The starting design was a 69-residue minibinder of three helices and a short tail, modelled against the UmuC domain of the DNA repair protein Rev1 from Schizosaccharomyces pombe.

Target sequence: LLHVDFDCFFASVSTRFSHELRLKPVAVAHGIKNSEIASCNYEARKFGIKNGMYVGTAKNLCPSLRVVDYDFGAYESVSREFYTILVNTLHDYIKVISIDEALLDITSSVSSFQDCFEIAESIRSQVREKTNCEVSVGIGPNVLLARLALRKAKPHNVYSLSIENVFDVLSPLSVQDLPGVG

Starting binder sequence: SSDDEEEDAANERLAQSAAAAFKAFIDALGETFGPRNKSFLESVLSSIQALPTPKQRAYAYIYFFRRFR

The two are predicted to dock like this:
């Protein structure tokens, strides 16, 4: 299974045509009083800025923060390109999770994890080329491991988990604390 | 106050813009995804549109368009 998700969707879409803004802290929020940040890029996160934070608080942490307004037409346009790429890759094995996130069941289309990795990198390359936005991909034998792998892949990468290596990835969380795990 | 009315009007415009984009997305890709994915998206749209306030609708669209981790 491949779990595909955009990194900082709103912020990425709003900055997709500006190389300069991609290197600067950017947040997406409504331009009206007391607005909360809906999305911020990784440059902004370096200053401790987070989704849900008020713009005023965020500007205290990062005075140079660029705040841009919502553009749902642009979000729909980028999402349309994203899903067109996915459909052309796999046709019938897509589960839509949200406008920027999908689960792909590629088990009938591949014979190895190397094939999965190549498909994942192909999807990333096509999305980057068509939309100027980046996605991350988690690869796993089931939904849970694909989602965990996606967390490790962010930002802008691919990560694969198997039952055999999941123990090493989860060791900081102590697998002994999970229900049904010995 | 006029600040509260401005916020409600701004949230209503935001929700309407998000709804239009969401409907366009369903119309453009719904048949391509097949009936399960289309039905899921239509159910989400109906649930959001049933929310009673412009702020709730706007935030629900924002949540769906951008998932909190």
């Amino acid at each position: 299974l491949l779990h595909v998700d955009f990194d900082c969707f709103f912020a990425s879409v709003s900055t997709r045509f500006s190389h300069e803004l991609r290197l600067k802290p950017v947040a997406v929020a409504h331009g009206i009083k007391n607005s909360e940040i809906a999305s911020c890029n990784y440059e902004a996160r370096k200053f401790g800025i987070k989704n849900g934070m008020y713009v005023g608080t965020a500007k205290n942490l990062c005075p140079s923060l660029r705040v841009v307004d919502y553009d749902f037409g642009a979000y729909e346009s980028v999402s349309r390109e994203f899903y067109t790429i996915l459909v052309n890759t796999l046709h019938d094995y897509i589960k839509v999770i949200s406008i920027d996130e999908a689960l792909l069941d590629i088990t009938s289309s591949v014979s190895s994890f190397q094939d999965c990795f190549e498909i994942a990198e192909s999807i990333r390359s096509q999305v980057r080329e068509k939309t100027n936005c980046e996605v991350s991909v988690g690869i796993g034998p089931n939904v849970l491991l694909a989602r965990l792998a996606l967390r490790k892949a962010k930002p802008h990468n691919v990560y694969s988990l198997s039952i055999e290596n999941v123990f090493d990835v989860l060791s900081p969380l102590s697998v002994q604390d999970l229900p049904g795990v010995g | 106050s006029s600040d509260d009315e401005e916020e409600d009007a701004a949230n209503e415009r935001l929700a309407q813009s998000a709804a239009a984009a969401f409907k366009a997305f369903i119309d453009a890709l719904g048949e391509t995804f097949g009936p399960r994915n289309k039905s899921f998206l239509e159910s989400v749209l109906s649930s959001i549109q049933a929310l009673p306030t412009p702020k709730q609708r706007a935030y629900a669209y924002i949540y769906f368009f951008r998932r909190f981790r």

All structures here were computed, and each effect on binding was judged from a structure prediction model's assessment of the interface, with nothing measured.

Binder helix 1 ran past target H30, I32 and Y70 and along the target helix bearing F72, E76, R80, Y83 and V87. In helix 2, binder N37 hydrogen-bonded to the backbone of target strand residues I94 and V96. Helix 3 and the tail lay against target F10, Y70 and the stretch from I97 to E101. Each mutant was compared with its parent, the best design up to that point, and substitutions always refer to the binder.

The first mutant carried A21→Y in helix 1, where alanine rested against target F72. It ranked far worse than the parent, and no reliable bound structure emerged. The two helices probably approach so closely here that a methyl group fits but a tyrosine ring does not.

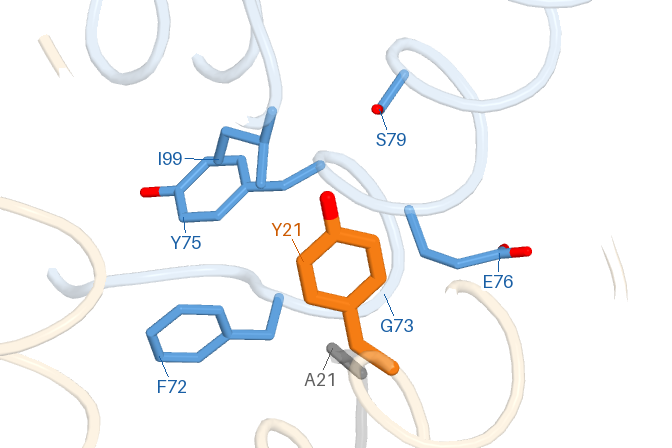
A21→Y, with the old side chain in gray, the new one in orange, and target residues including F72, Y75 and E76 in blue. The close-ups each come from a single predicted structure, whose polar contacts are dashed; the text follows the consensus of the predictions, so the two can differ.

Farther along helix 1, F33→M replaced a ring that lay on target Y83, V87 and V96. The substitution was predicted to be neutral and was not kept. Methionine held on to target Y83 and V96 but not V87, and binder R67 lost contact with target I97. A flexible hydrophobic chain could apparently stand in for the ring.

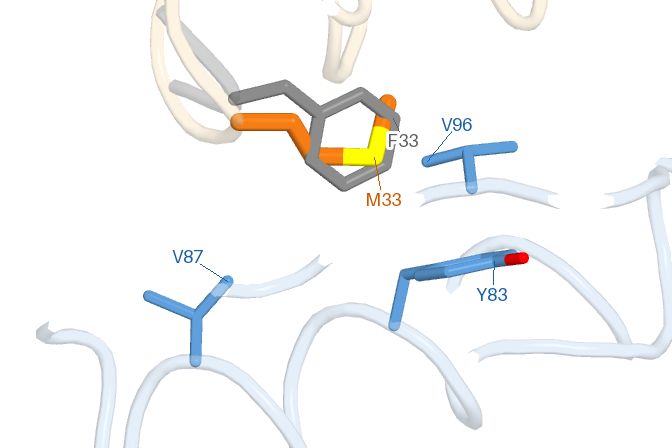
F33→M beside target Y83, V87 and V96.

In helix 3, F64→H put a smaller, more polar ring where phenylalanine had met target S98. Predicted affinity stayed about the same, and the parent was retained. Histidine found no consistent partner and the binder shifted. Binder A28 left target R80, binder L29 traded target R80 and Y83 for V96, and binder F33 reached target I94. The gains may have offset the losses.

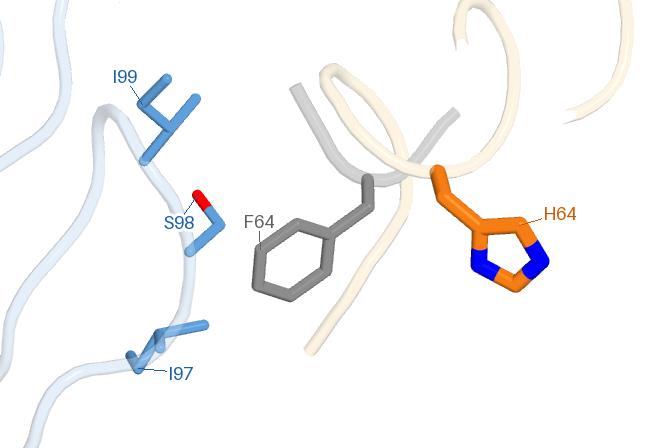
F64→H near target I97, S98 and I99.

L29→T shortened a helix 1 side chain that leaned on target R80 and Y83. The calculation disfavored it and could not place the binder with confidence. Threonine offers less nonpolar surface to an arginine stem or a tyrosine ring, and its β-branch suits helices poorly. Either could have contributed.

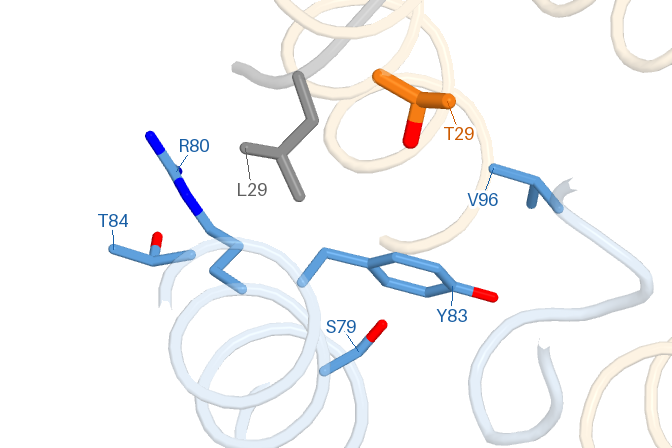
L29→T with target R80, Y83, T84 and V96.

S17→I enlarged a helix 1 residue that only grazed target F72. The predicted effect was negative. With no dependable model of the complex, contacts could not explain this, though a bulky branch so near the backbone may have been awkward to fit.

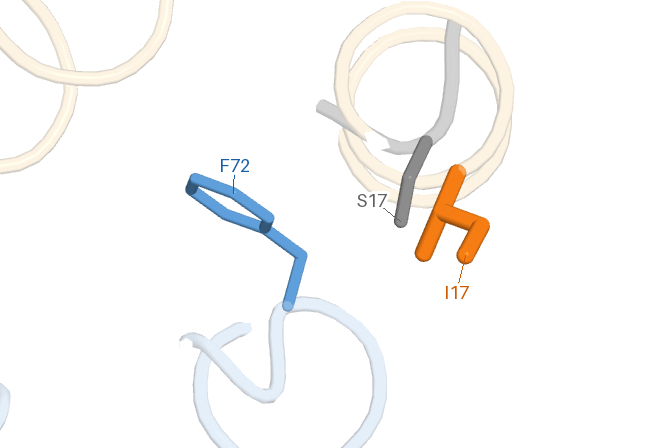
S17→I next to target F72.

Y59→R introduced a positive charge in helix 3, where tyrosine made marginal contact with target E36. This mutant ranked worse, and its placement was uncertain. A nearby carboxylate does not guarantee a useful salt bridge, and the ring may have had a role in the binder's own packing.

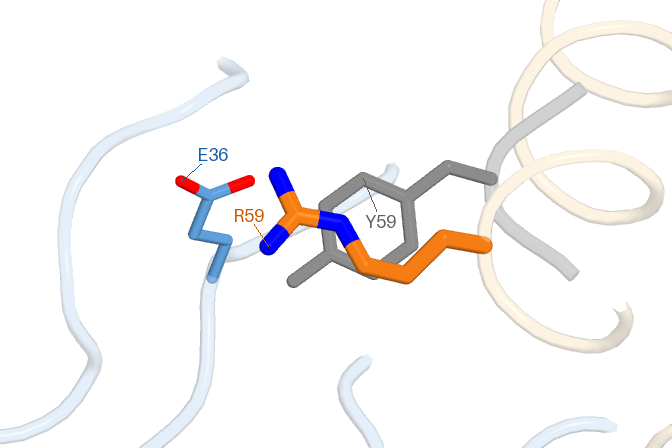
Y59→R alongside target E36.

In the tail, F68→L changed a residue with no regular partner on the target. The calculation was indifferent, so phenylalanine stayed. Leucine likewise found no partner, which fits the outcome, although contacts from binder L29 to target Y83 and from binder R67 to target I97 disappeared.

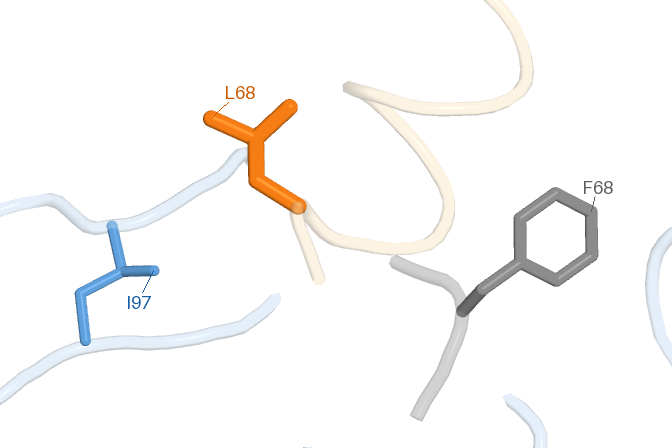
F68→L near target I97, with the old binder laid onto the new pose.

A18→I added bulk to a helix 1 alanine that sat against target F72. Predicted affinity fell sharply, and no trustworthy binding arrangement was found. Binder positions 18 and 21 lie about a turn apart and faced the same ring, so both probably need to be small for the helix to lie close.

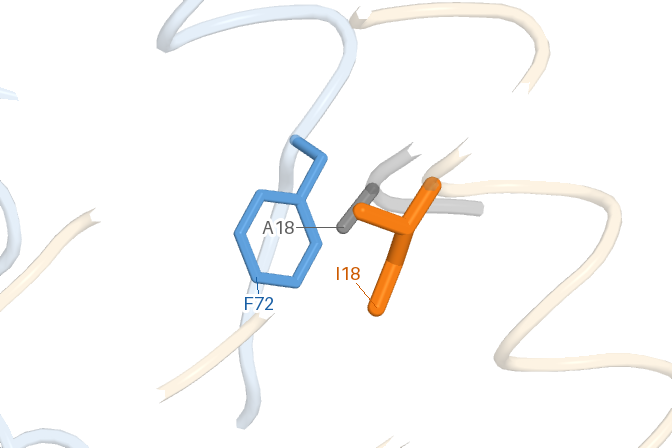
A18→I beside target F72.

I62→Y exchanged an aliphatic side chain in helix 3, in contact with target Y70, for an aromatic one. It was predicted to be strongly deleterious. The bound geometry was left unresolved, but the long, rigid tyrosine plausibly exceeded the space available.

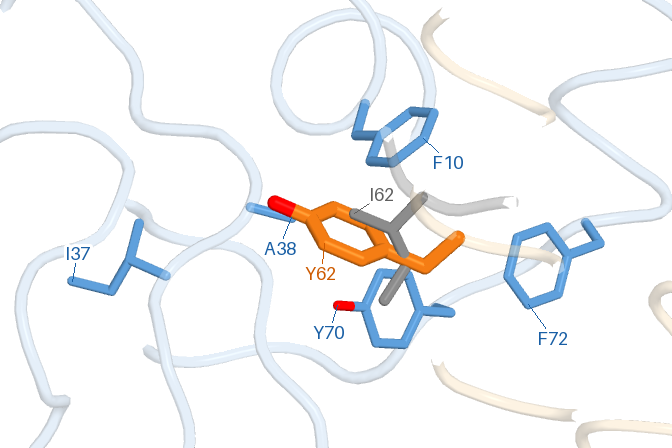
I62→Y among target F10, I37, A38, Y70 and F72.

R66→G removed the side chain of a tail residue that touched target F10 and S39 and hydrogen-bonded to the backbone of target A38. The mutant ranked better and became the parent. Glycine only brushed target F10 and D100, while binder L29 lost target Y83 and binder R67 lost target I97. These losses do not explain the gain. Glycine may have let the chain turn more easily out of helix 3, or relieved crowding.

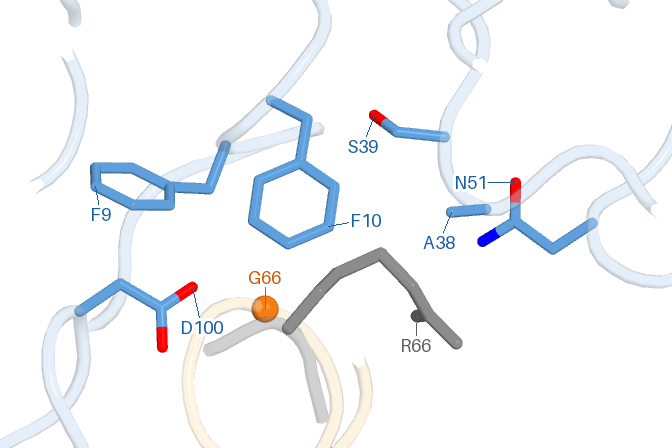
R66→G with target F10, A38, S39 and D100.

On this background, F33→E placed a carboxylate where the ring now contacted target Y83 and V96. The calculation strongly disfavored it and gave no convincing pose. A charge on this hydrophobic patch would probably have to shed water without gaining a partner in return.

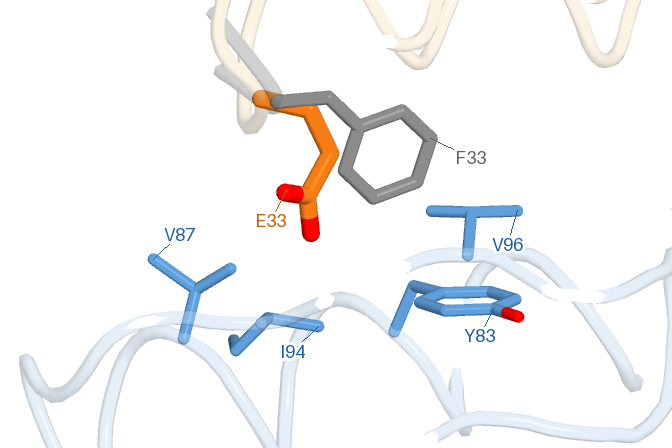
F33→E facing target Y83, V87, I94 and V96.

F65→N altered a helix 3 residue nestled among target F10, F72, Y75 and I99. Predicted affinity fell. Asparagine still met target F10 and I99 but no longer reached F72 or Y75, suggesting that it was too short and polar to fill this largely aromatic pocket.

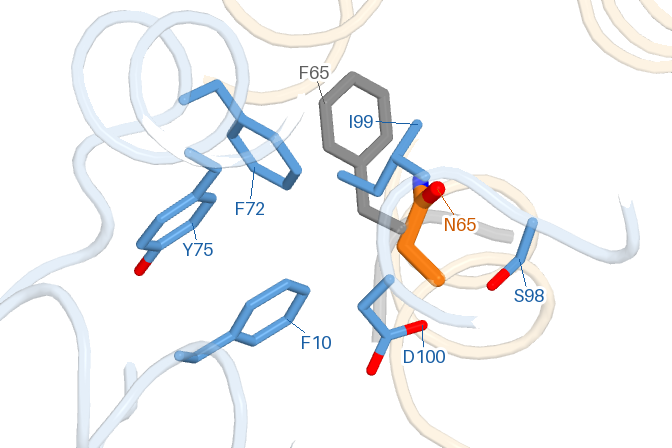
F65→N amid target F10, F72, Y75 and I99.

S17→W returned to the serine at the edge of target F72. The mutant ranked level with the parent and was not carried forward. Tryptophan spread over target Y70, D71 and F72, so added contact brought no predicted benefit. Size alone therefore seems unlikely to explain the isoleucine result, and shape near the backbone may matter more, although the two mutants had different parents.

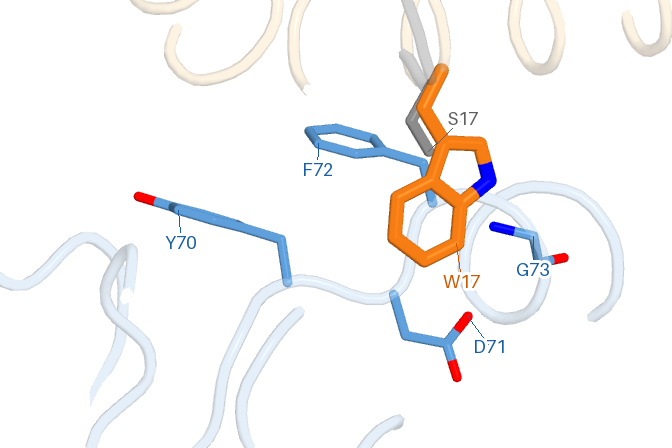
S17→W beside target Y70, D71 and F72.

F65→R offered a long, charged side chain in place of the ring that met target F10, F72, Y75 and I99. The predicted effect was large and negative. Arginine contacted target F9, F10, I99 and D100, and binder L29 regained target Y83. Like asparagine, however, arginine gave up target F72 and Y75, and partly burying its charge may have added to the cost.

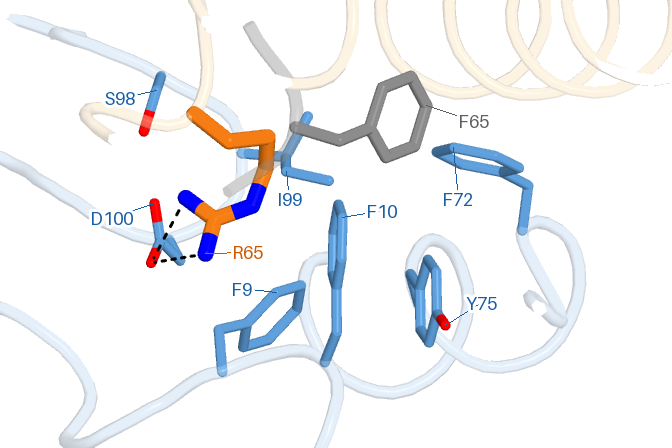
F65→R with target F9, F10, F72, Y75, I99 and D100.

F33→L swapped the ring on target Y83 and V96 for a smaller aliphatic group. This was predicted to be beneficial, and it joined R66→G in the parent. Leucine kept both contacts, and binder F40 in helix 2 now reached target V96. Taken with methionine and glutamate, this suggests that the site needs a hydrophobic residue, with compact leucine perhaps leaving its neighbors more room to settle.

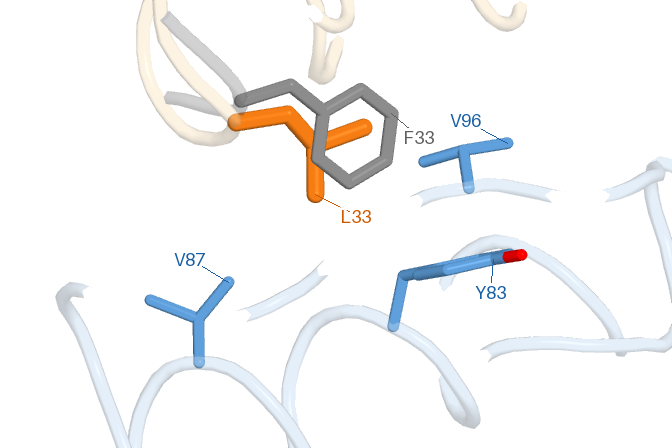
F33→L against target Y83, V87 and V96.

R67→G took away a tail arginine that, in this parent, only skimmed target E36, I37, A38, N51 and G52. Predicted affinity rose markedly, and the substitution was kept. Glycine itself made only slight contact with target F10 and A38. Next to it, however, binder F68 settled onto target E36 and I37 and formed a backbone-to-backbone hydrogen bond with target A38. Consecutive glycines probably allowed the tail a conformation that brought this ring and its backbone to the surface.

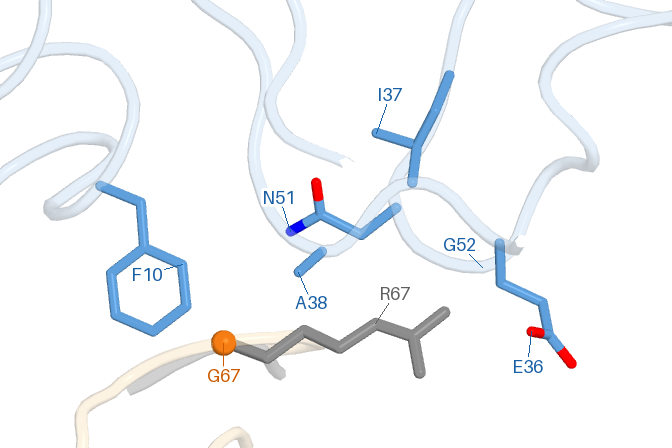
R67→G near target F10, E36, I37 and A38.

G66→D put an acidic side chain where glycine lightly touched target F10 and D100. The mutant ranked far below its parent. Aspartate lay against target F10 but close to the negative charge of target D100, and the binder moved. Binder Y59 and F68 lost their respective hydrogen bond and packing with target E36, and binder F25 left target R80. Charge repulsion and reduced backbone freedom are both likely causes.

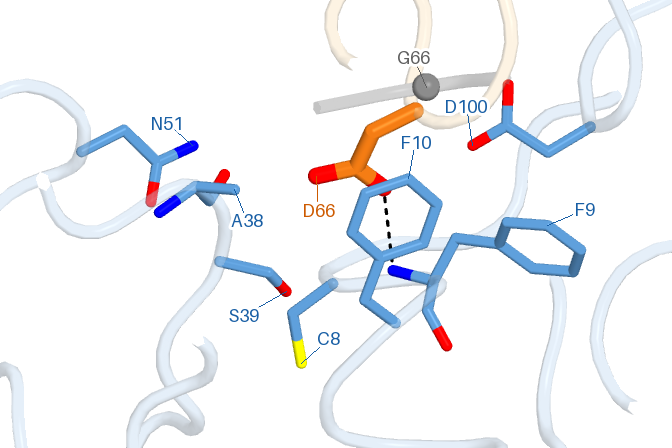
G66→D with target F10, A38, S39 and D100.

In helix 2, L41→F enlarged a residue that by now had only a glancing contact with target V96. It was disfavored by the calculation. The ring did engage target V96, as did binder L29, while binder F25 reached target S98 and binder E31 formed a salt bridge with target R80. However, binder A21, F22 and F25 lost target E76, I99 and S79, respectively. A closer local contact seems to have disturbed the seating of helix 1.

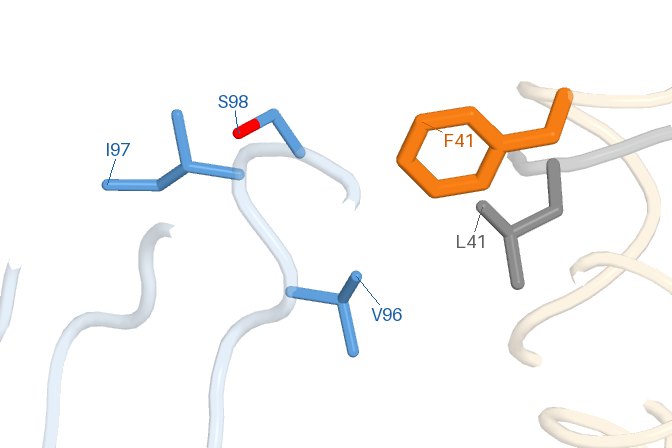
L41→F beside target V96, I97 and S98.

The best design of the series combined F33→L, R66→G and R67→G. It ranked far better than the starting design, and its interface was predicted with confidence.

Final binder sequence: SSDDEEEDAANERLAQSAAAAFKAFIDALGETLGPRNKSFLESVLSSIQALPTPKQRAYAYIYFFGGFR

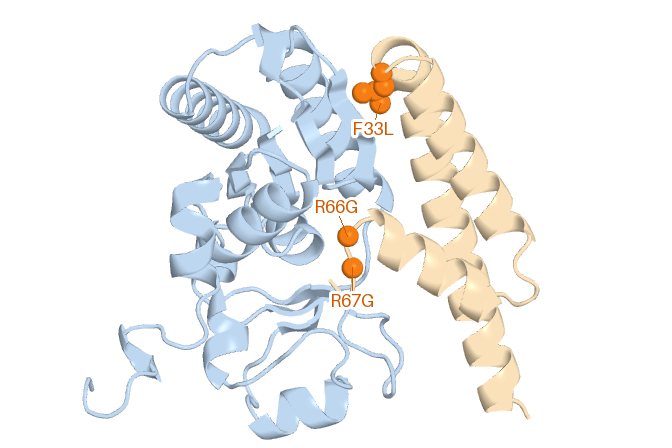
The whole final complex, with the target in pale blue, the binder in pale orange and the side chains that differ from the start as orange spheres.

Against this target, the predictions favor a long helix lying close to the target helix from F72 to V87. Small residues suit binder positions 18 and 21, opposite target F72. Hydrophobic side chains suit the far end, with leucine at binder position 29 by target R80 and at position 33 on target Y83 and V96. In helix 3, isoleucine is preferred to tyrosine at position 62, and phenylalanine at position 65 fills the pocket of target F10, F72, Y75 and I99. The packing of binder L14 and F25 and the hydrogen bonds from binder N37 to the target strand also support the modelled interface, though these positions were never varied.

In the tail, the predictions favor glycine at binder positions 66 and 67. With both present, binder F68 lay along target E36 to A38, and binder R69 formed salt bridges with target D100 and E101. The calculations argue against bulk at binder positions 18, 21, 41 and 62, the β-branched residues tried at 17 and 29, arginine at 59, charge at 33, polar or charged groups at 65, and an acid at 66 beside target D100.